User: A tryptophan on a helix sits at the heart of the site on this target, a glycoside hydrolase family protein from Shewanella.

The target sequence: MAPASCHHSTTCAFNRSTEKGLTHPELVATASKLLEDEEQYRAKPYMCSERYPTVGFGQRIGPRDAPLSVYRFTLPRPVAETWLRINVALLAGQLVTHPTIAPAFAAANLARQTILLSMAYQLGVNGLARFENTLKAAASGDWRAAARHALDSRWARQTPQRAKRHAMALERGELVGAMTLTANAGEQR

The starting minibinder: GIDPYPVAAEVSRRVLKYAKEEGVVDVDVDKLNEDELLEEMAKLGEENPDKAEELFKRVAKDLFGDDNPDEVLHAMFKFFINLVRINVALSK

Predicted structure:
């Protein structure tokens, strides 16, 4: 029996009515906090290296090559944080239904889901989907292999410190490093 | 980072679905492409700005819960609708 709408099912998975909100709100909050630490906040629109107008925590605001002059605003940090949470919530919905990513996402605890979201935020959903060996190992619960495969990538060569932190978190099932220890420290209190 | 055009379109789709349920708009939201979603959202924001904001705040609550000050959500709506209008203008 097929559901009435694949899109509706994804939306309901991140809605209080389809799941107890504990897992979904915690994931969005945790991933947003990690991304705030990984992405430098910029209040004024700028052109990113791929020629997209961008603001806040690396949030693109228009099409490639759009003239920056039409974006004559600043984005206060609290607004950028709220927009990031919207971005993360919608991204998580895409991962839950993605045929290549969803099995790994379903096998992952909160920390590992946070890392998959962070990778998708940096690389795009399709970029993460190309990590086929990582995702296959993750789906089978072999997180040590998943971490090893993740480091064997252009991503790891281009951003080696971020990739190391993420691979360690995938292997351990806990968020690591100075920027992620605050989430784990909350559990220690 | 995340491409904001699909994000803005998806937020618009969710707002417009609520607007359809309330009879504020009469469009088949599920059949609209991204450009059409942004155009309809811009139209709703111009024709019924208070309702557009109300429904945007419901969508925000659906996505990440109820813990933001109303002044932040108001500012977020202003950012969102301005972004929608700019991108509609650029697509012309």

How do they meet?

Reply: All structures and binding effects here come from computation, not experiment. That tryptophan, target Trp83, meets Val7 from binder helix 1 and Met76, Phe79 and Phe80 from helix 4. Binder helix 3 rests farther along the same target helix, while the binder's N-terminus lies beside target Arg60.

User: What does isoleucine in place of binder Asn82, in helix 4, do?

Reply: Computed binding stays about level. Asparagine only grazes target Phe73, whereas isoleucine packs against it, without evident benefit. The starting design remains the template, the best version so far and the base for each trial.

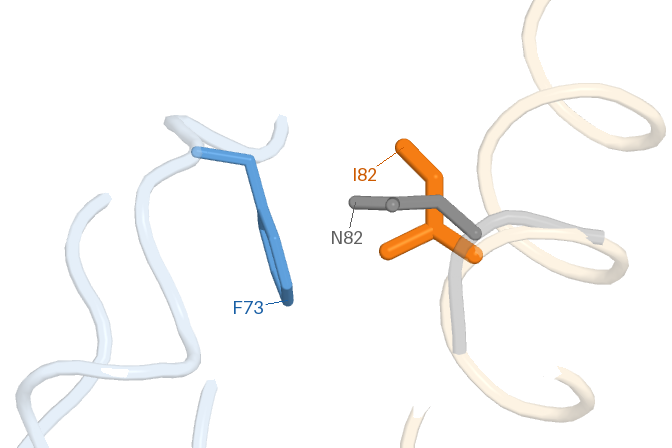
Isoleucine (orange) in place of binder Asn82 (gray), with target Phe73 (blue). In every panel, a dashed line is a polar contact in that particular model; the text follows the consensus of the predictions, so the two can differ.

User: And serine in place of Pro4, in binder helix 1?

Reply: Computed binding goes up, and serine joins the template. Proline rests against target Arg60 and Ile61. Serine hydrogen-bonds to the Arg60 backbone through both its own backbone and its side chain, and also bonds to Trp83. Proline has no amide hydrogen to donate, so the gain plausibly comes from pairing with this exposed target strand. Nearby, binder Ile2 trades target Leu91 for Gln59.

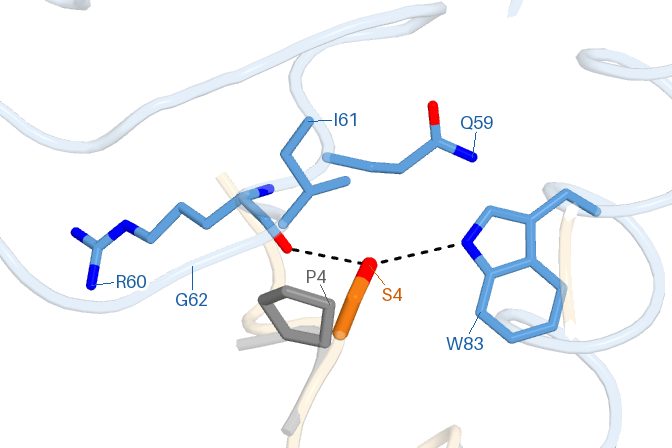
Serine in place of binder Pro4, with target Gln59, Arg60, Ile61 and Trp83.

User: What about phenylalanine in place of Leu73, in binder helix 4?

Reply: There is little change in computed binding, so leucine stays. It skims target Thr82, while the ring finds no lasting partner. Binder Ile2 gains a backbone hydrogen bond to target Gly58, but binder Val7 and Met76 lose their packing on target Asn87 and Trp83, respectively.

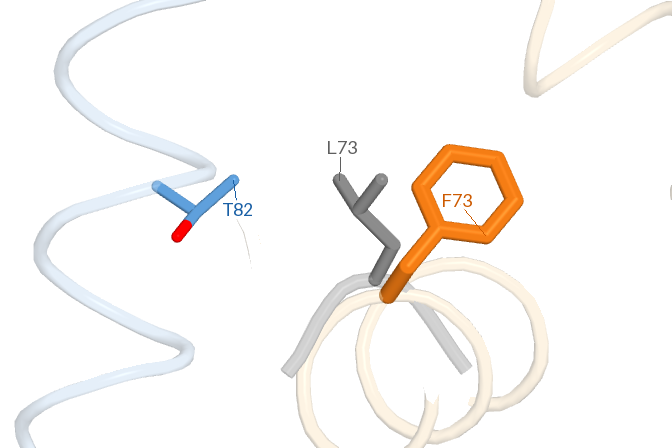
Phenylalanine in place of binder Leu73, with target Thr82.

User: How does leucine in place of Met76, on the same helix, fare?

Reply: This mutation sends computed binding up and is carried forward. Both side chains sit against target Val79, Thr82 and Trp83. Leucine is branched and less flexible, so it may fit this largely nonpolar patch while giving up less freedom. Binder Val72 also picks up target Val79, although Ser4 loses its hydrogen bond to Trp83, suggesting that bond is dispensable.

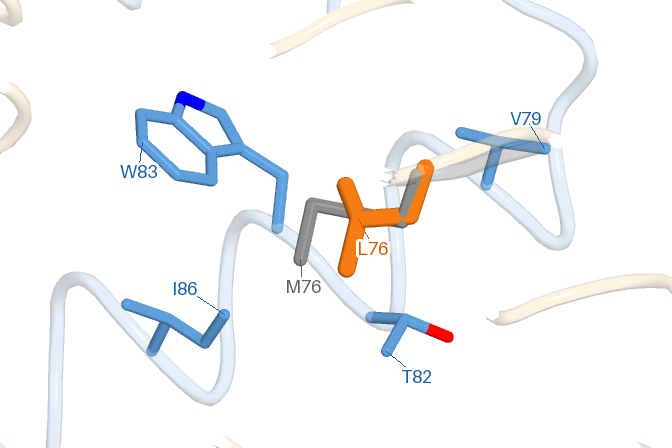
Leucine in place of binder Met76, with target Val79, Thr82, Trp83 and Ile86.

User: And methionine in place of binder Leu90, near the end of helix 4?

Reply: Computed binding holds steady, and the template keeps leucine. Either hydrophobic side chain covers target Pro63. With methionine, binder Asn87 loses its hydrogen bond to the backbone of target Ile61, at no clear cost.

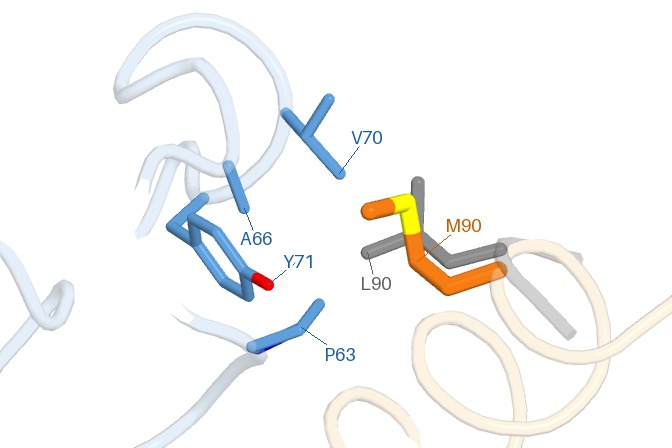
Methionine in place of binder Leu90, with target Pro63, Ala66, Val70 and Tyr71.

User: What happens with phenylalanine in place of binder Leu76?

Reply: Computed binding goes down, so leucine remains. The ring keeps target Val79, Thr82 and Trp83 and reaches Ile86 too, and the binder's N-terminal region gains hydrogen bonds. However, binder Leu63 loses target Ala89 and Leu90, and Ser4 no longer packs against target Ile61. The bulkier ring may shift how the binder sits, disturbing the fit elsewhere.

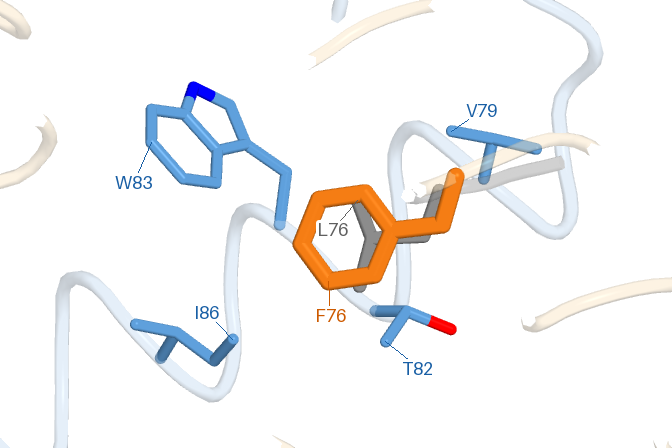
Phenylalanine in place of binder Leu76, with target Val79, Thr82, Trp83 and Ile86.

User: What about glutamate in place of Lys78, in binder helix 4?

Reply: Reversing the charge leaves computed binding much as it is. Neither residue has a persistent contact with the target, which probably explains the indifference. Lysine stays.

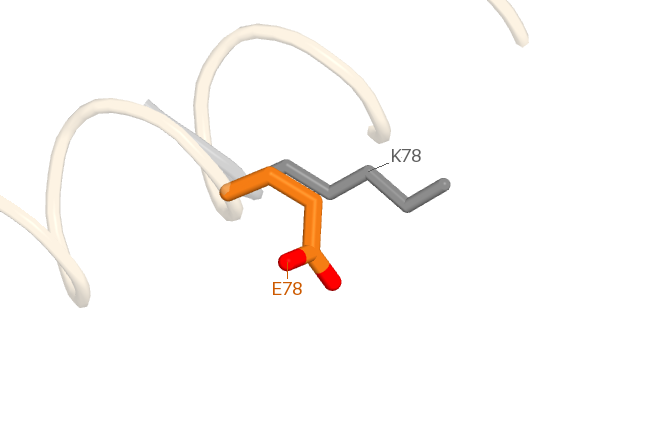
Glutamate in place of binder Lys78, with no target residue near enough to draw.

User: And serine in place of Val72, also in helix 4?

Reply: Computed binding is about the same, and valine is retained. Serine gives up valine's hydrophobic contact with target Pro78 and Val79, and binder Asp3 loses a salt bridge to target Arg60. New packing may compensate, including binder Val7 against target Leu90 and binder Leu76 against target Ile86.

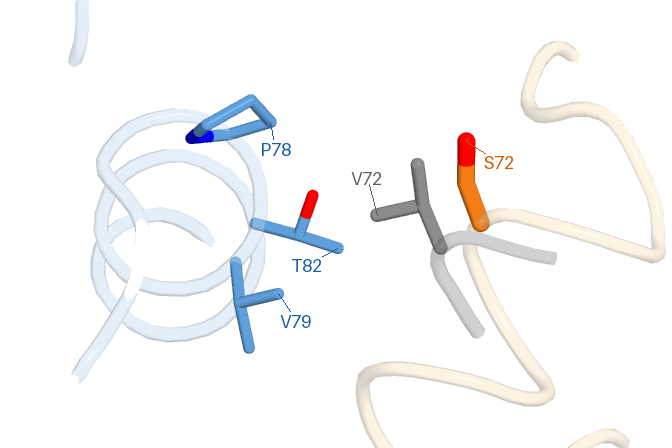
Serine in place of binder Val72, with target Pro78, Val79 and Thr82.

User: What does valine in place of Phe64, in binder helix 3, do?

Reply: Up goes computed binding, and valine enters the template. It touches target Arg85 and Ile86, just as phenylalanine does, while binder Val11 now reaches target Trp83. Removing the large ring may let the binder settle more snugly around the target helix.

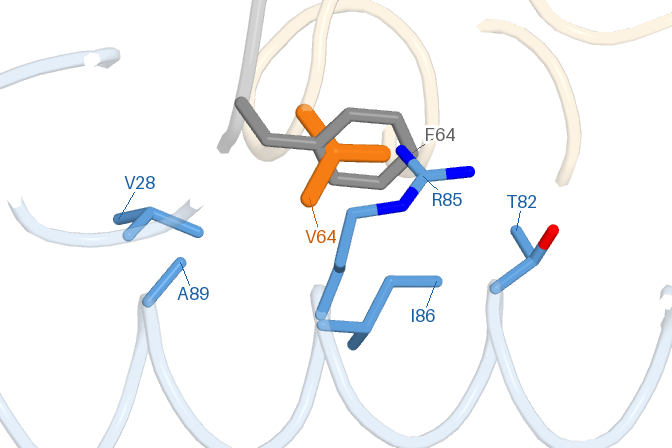
Valine in place of binder Phe64, with target Thr82, Arg85, Ile86 and Ala89.

User: And leucine in place of that Val64?

Reply: Computed binding hardly moves, so valine stays. Leucine meets the same target residues, Arg85 and Ile86. The position seems to accept either aliphatic side chain, consistent with the aromatic ring being an awkward fit.

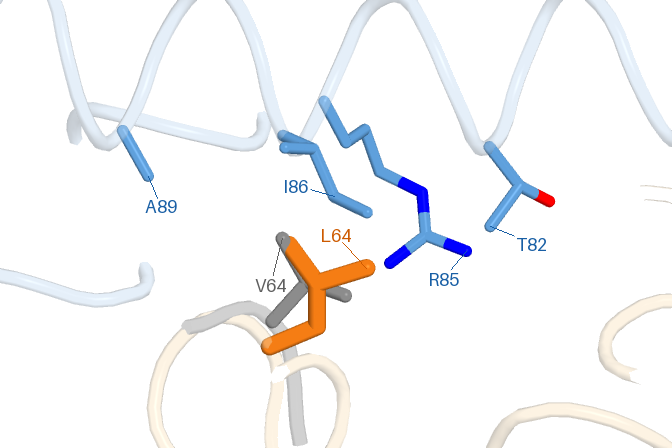
Leucine in place of binder Val64, with target Thr82, Arg85, Ile86 and Ala89.

User: How about lysine in place of Arg14, in binder helix 1?

Reply: This trial shows no real shift in computed binding. Both residues are long and positively charged, and both merely brush target Leu90. The template keeps arginine.

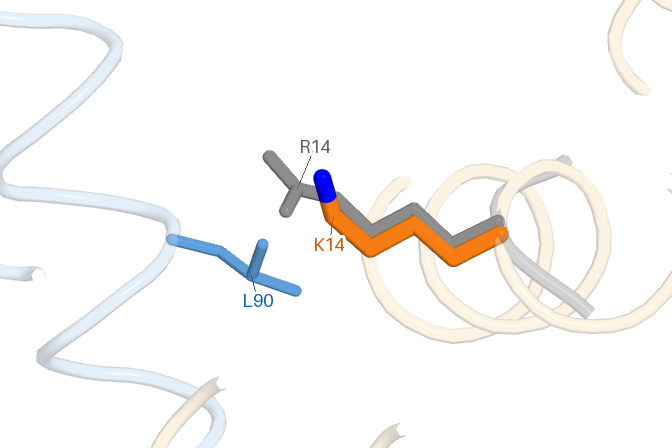
Lysine in place of binder Arg14, with target Leu90.

User: What comes of methionine in place of Gly1, at the binder's N-terminus?

Reply: Computed binding is essentially unchanged, and glycine remains. Glycine lies loosely by target Gly58, Arg60, Tyr121 and Gln122. Methionine leans on Arg60 and forms a backbone hydrogen bond with Gln122, while binder Val7 gains target Asn87. The contacts do not explain why this brings no advantage.

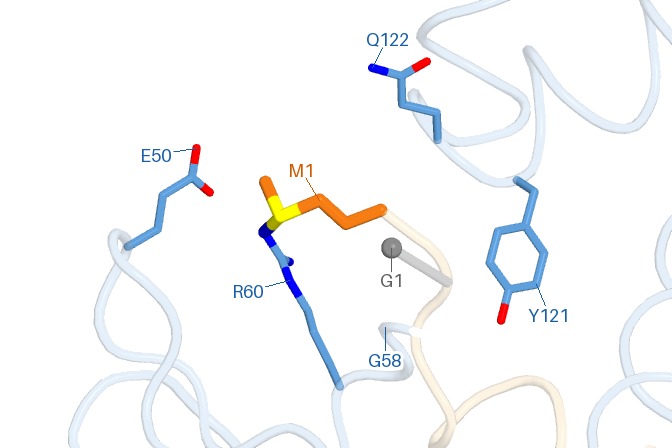
Methionine in place of binder Gly1, with target Gly58, Arg60, Tyr121 and Gln122.

User: And aspartate in place of Glu10, in binder helix 1?

Reply: The mutation makes little difference to computed binding. The shorter acid preserves both the charge and the contact with target Leu90, so length seems unimportant here. Glutamate stays.

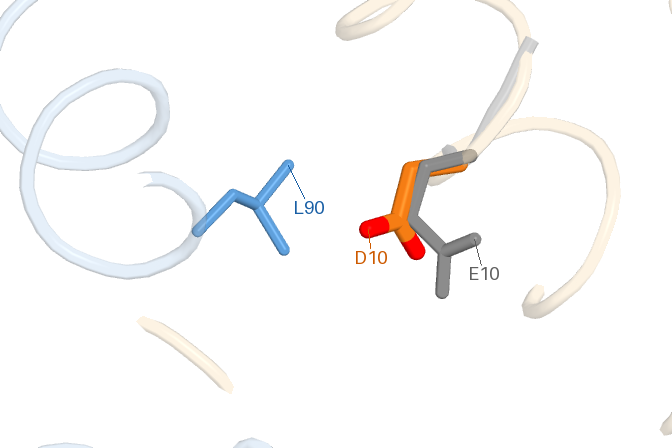
Aspartate in place of binder Glu10, with target Leu90.

User: What about aspartate in place of Asn68, in the loop before binder helix 4?

Reply: Computed binding remains comparable, and asparagine is kept. Its hydrogen bond to target Arg85 becomes a salt bridge with aspartate, which also touches and hydrogen-bonds to target Thr82. The cost of stripping water from a charged group may cancel those gains.

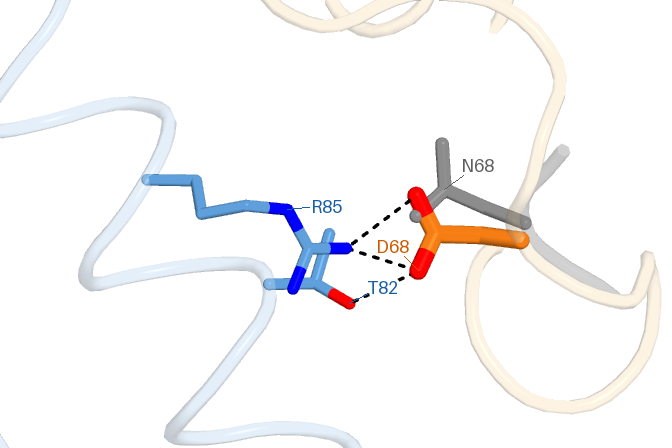
Aspartate in place of binder Asn68, with target Thr82 and Arg85.

User: And glutamate in place of Leu63, in binder helix 3?

Reply: No clear change in computed binding follows, so leucine stays. Leucine covers target Ala89 and Leu90, whereas glutamate retains only Leu90, perhaps through the nonpolar stem of its side chain.

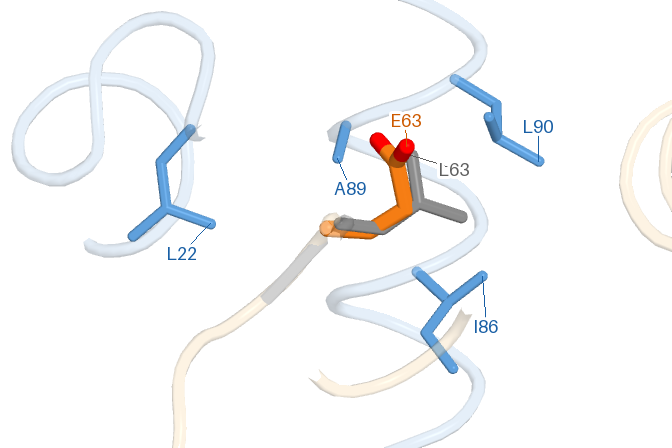
Glutamate in place of binder Leu63, with target Ile86, Ala89 and Leu90.

User: Which design is best overall?

Reply: It is the template with serine in place of Pro4, leucine in place of Met76 and valine in place of Phe64. Its computed binding is far above that of the start, and its interface is predicted with confidence.

Its sequence: GIDSYPVAAEVSRRVLKYAKEEGVVDVDVDKLNEDELLEEMAKLGEENPDKAEELFKRVAKDLVGDDNPDEVLHALFKFFINLVRINVALSK

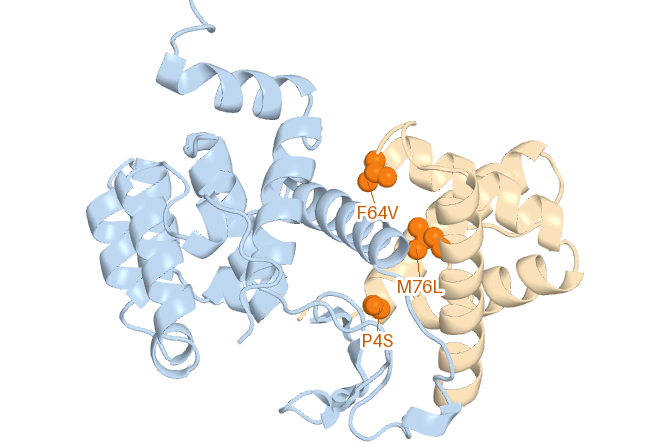
The final complex, with the target pale blue, the binder pale orange, and binder Ser4, Val64 and Leu76 as orange spheres.

User: What does this target want from a binder?

Reply: The predictions favor a hydrophobic cluster around target Trp83, made by binder Val7, Val11, Leu76, Phe79 and Phe80. Farther along helix 4, binder Leu83, Ile86 and Leu90 cover target Ile61, Val70, Tyr71 and Pro63, and binder Asn87 hydrogen-bonds to the Ile61 backbone. Of these binder positions only 76 and 90 are varied, so the case for the others rests on modelled contacts alone.

At binder position 4, the predictions favor a small residue able to hydrogen-bond with the target's Arg60 backbone, as serine does. They prefer leucine at 76 to either methionine or phenylalanine, and an aliphatic side chain, valine or leucine, at 64. Extra contacts at positions 1, 68 and 82 bring no clear predicted gain. The choices to avoid are proline at 4 and the bulky phenylalanine ring at 64 or 76, even where it touches more of the target.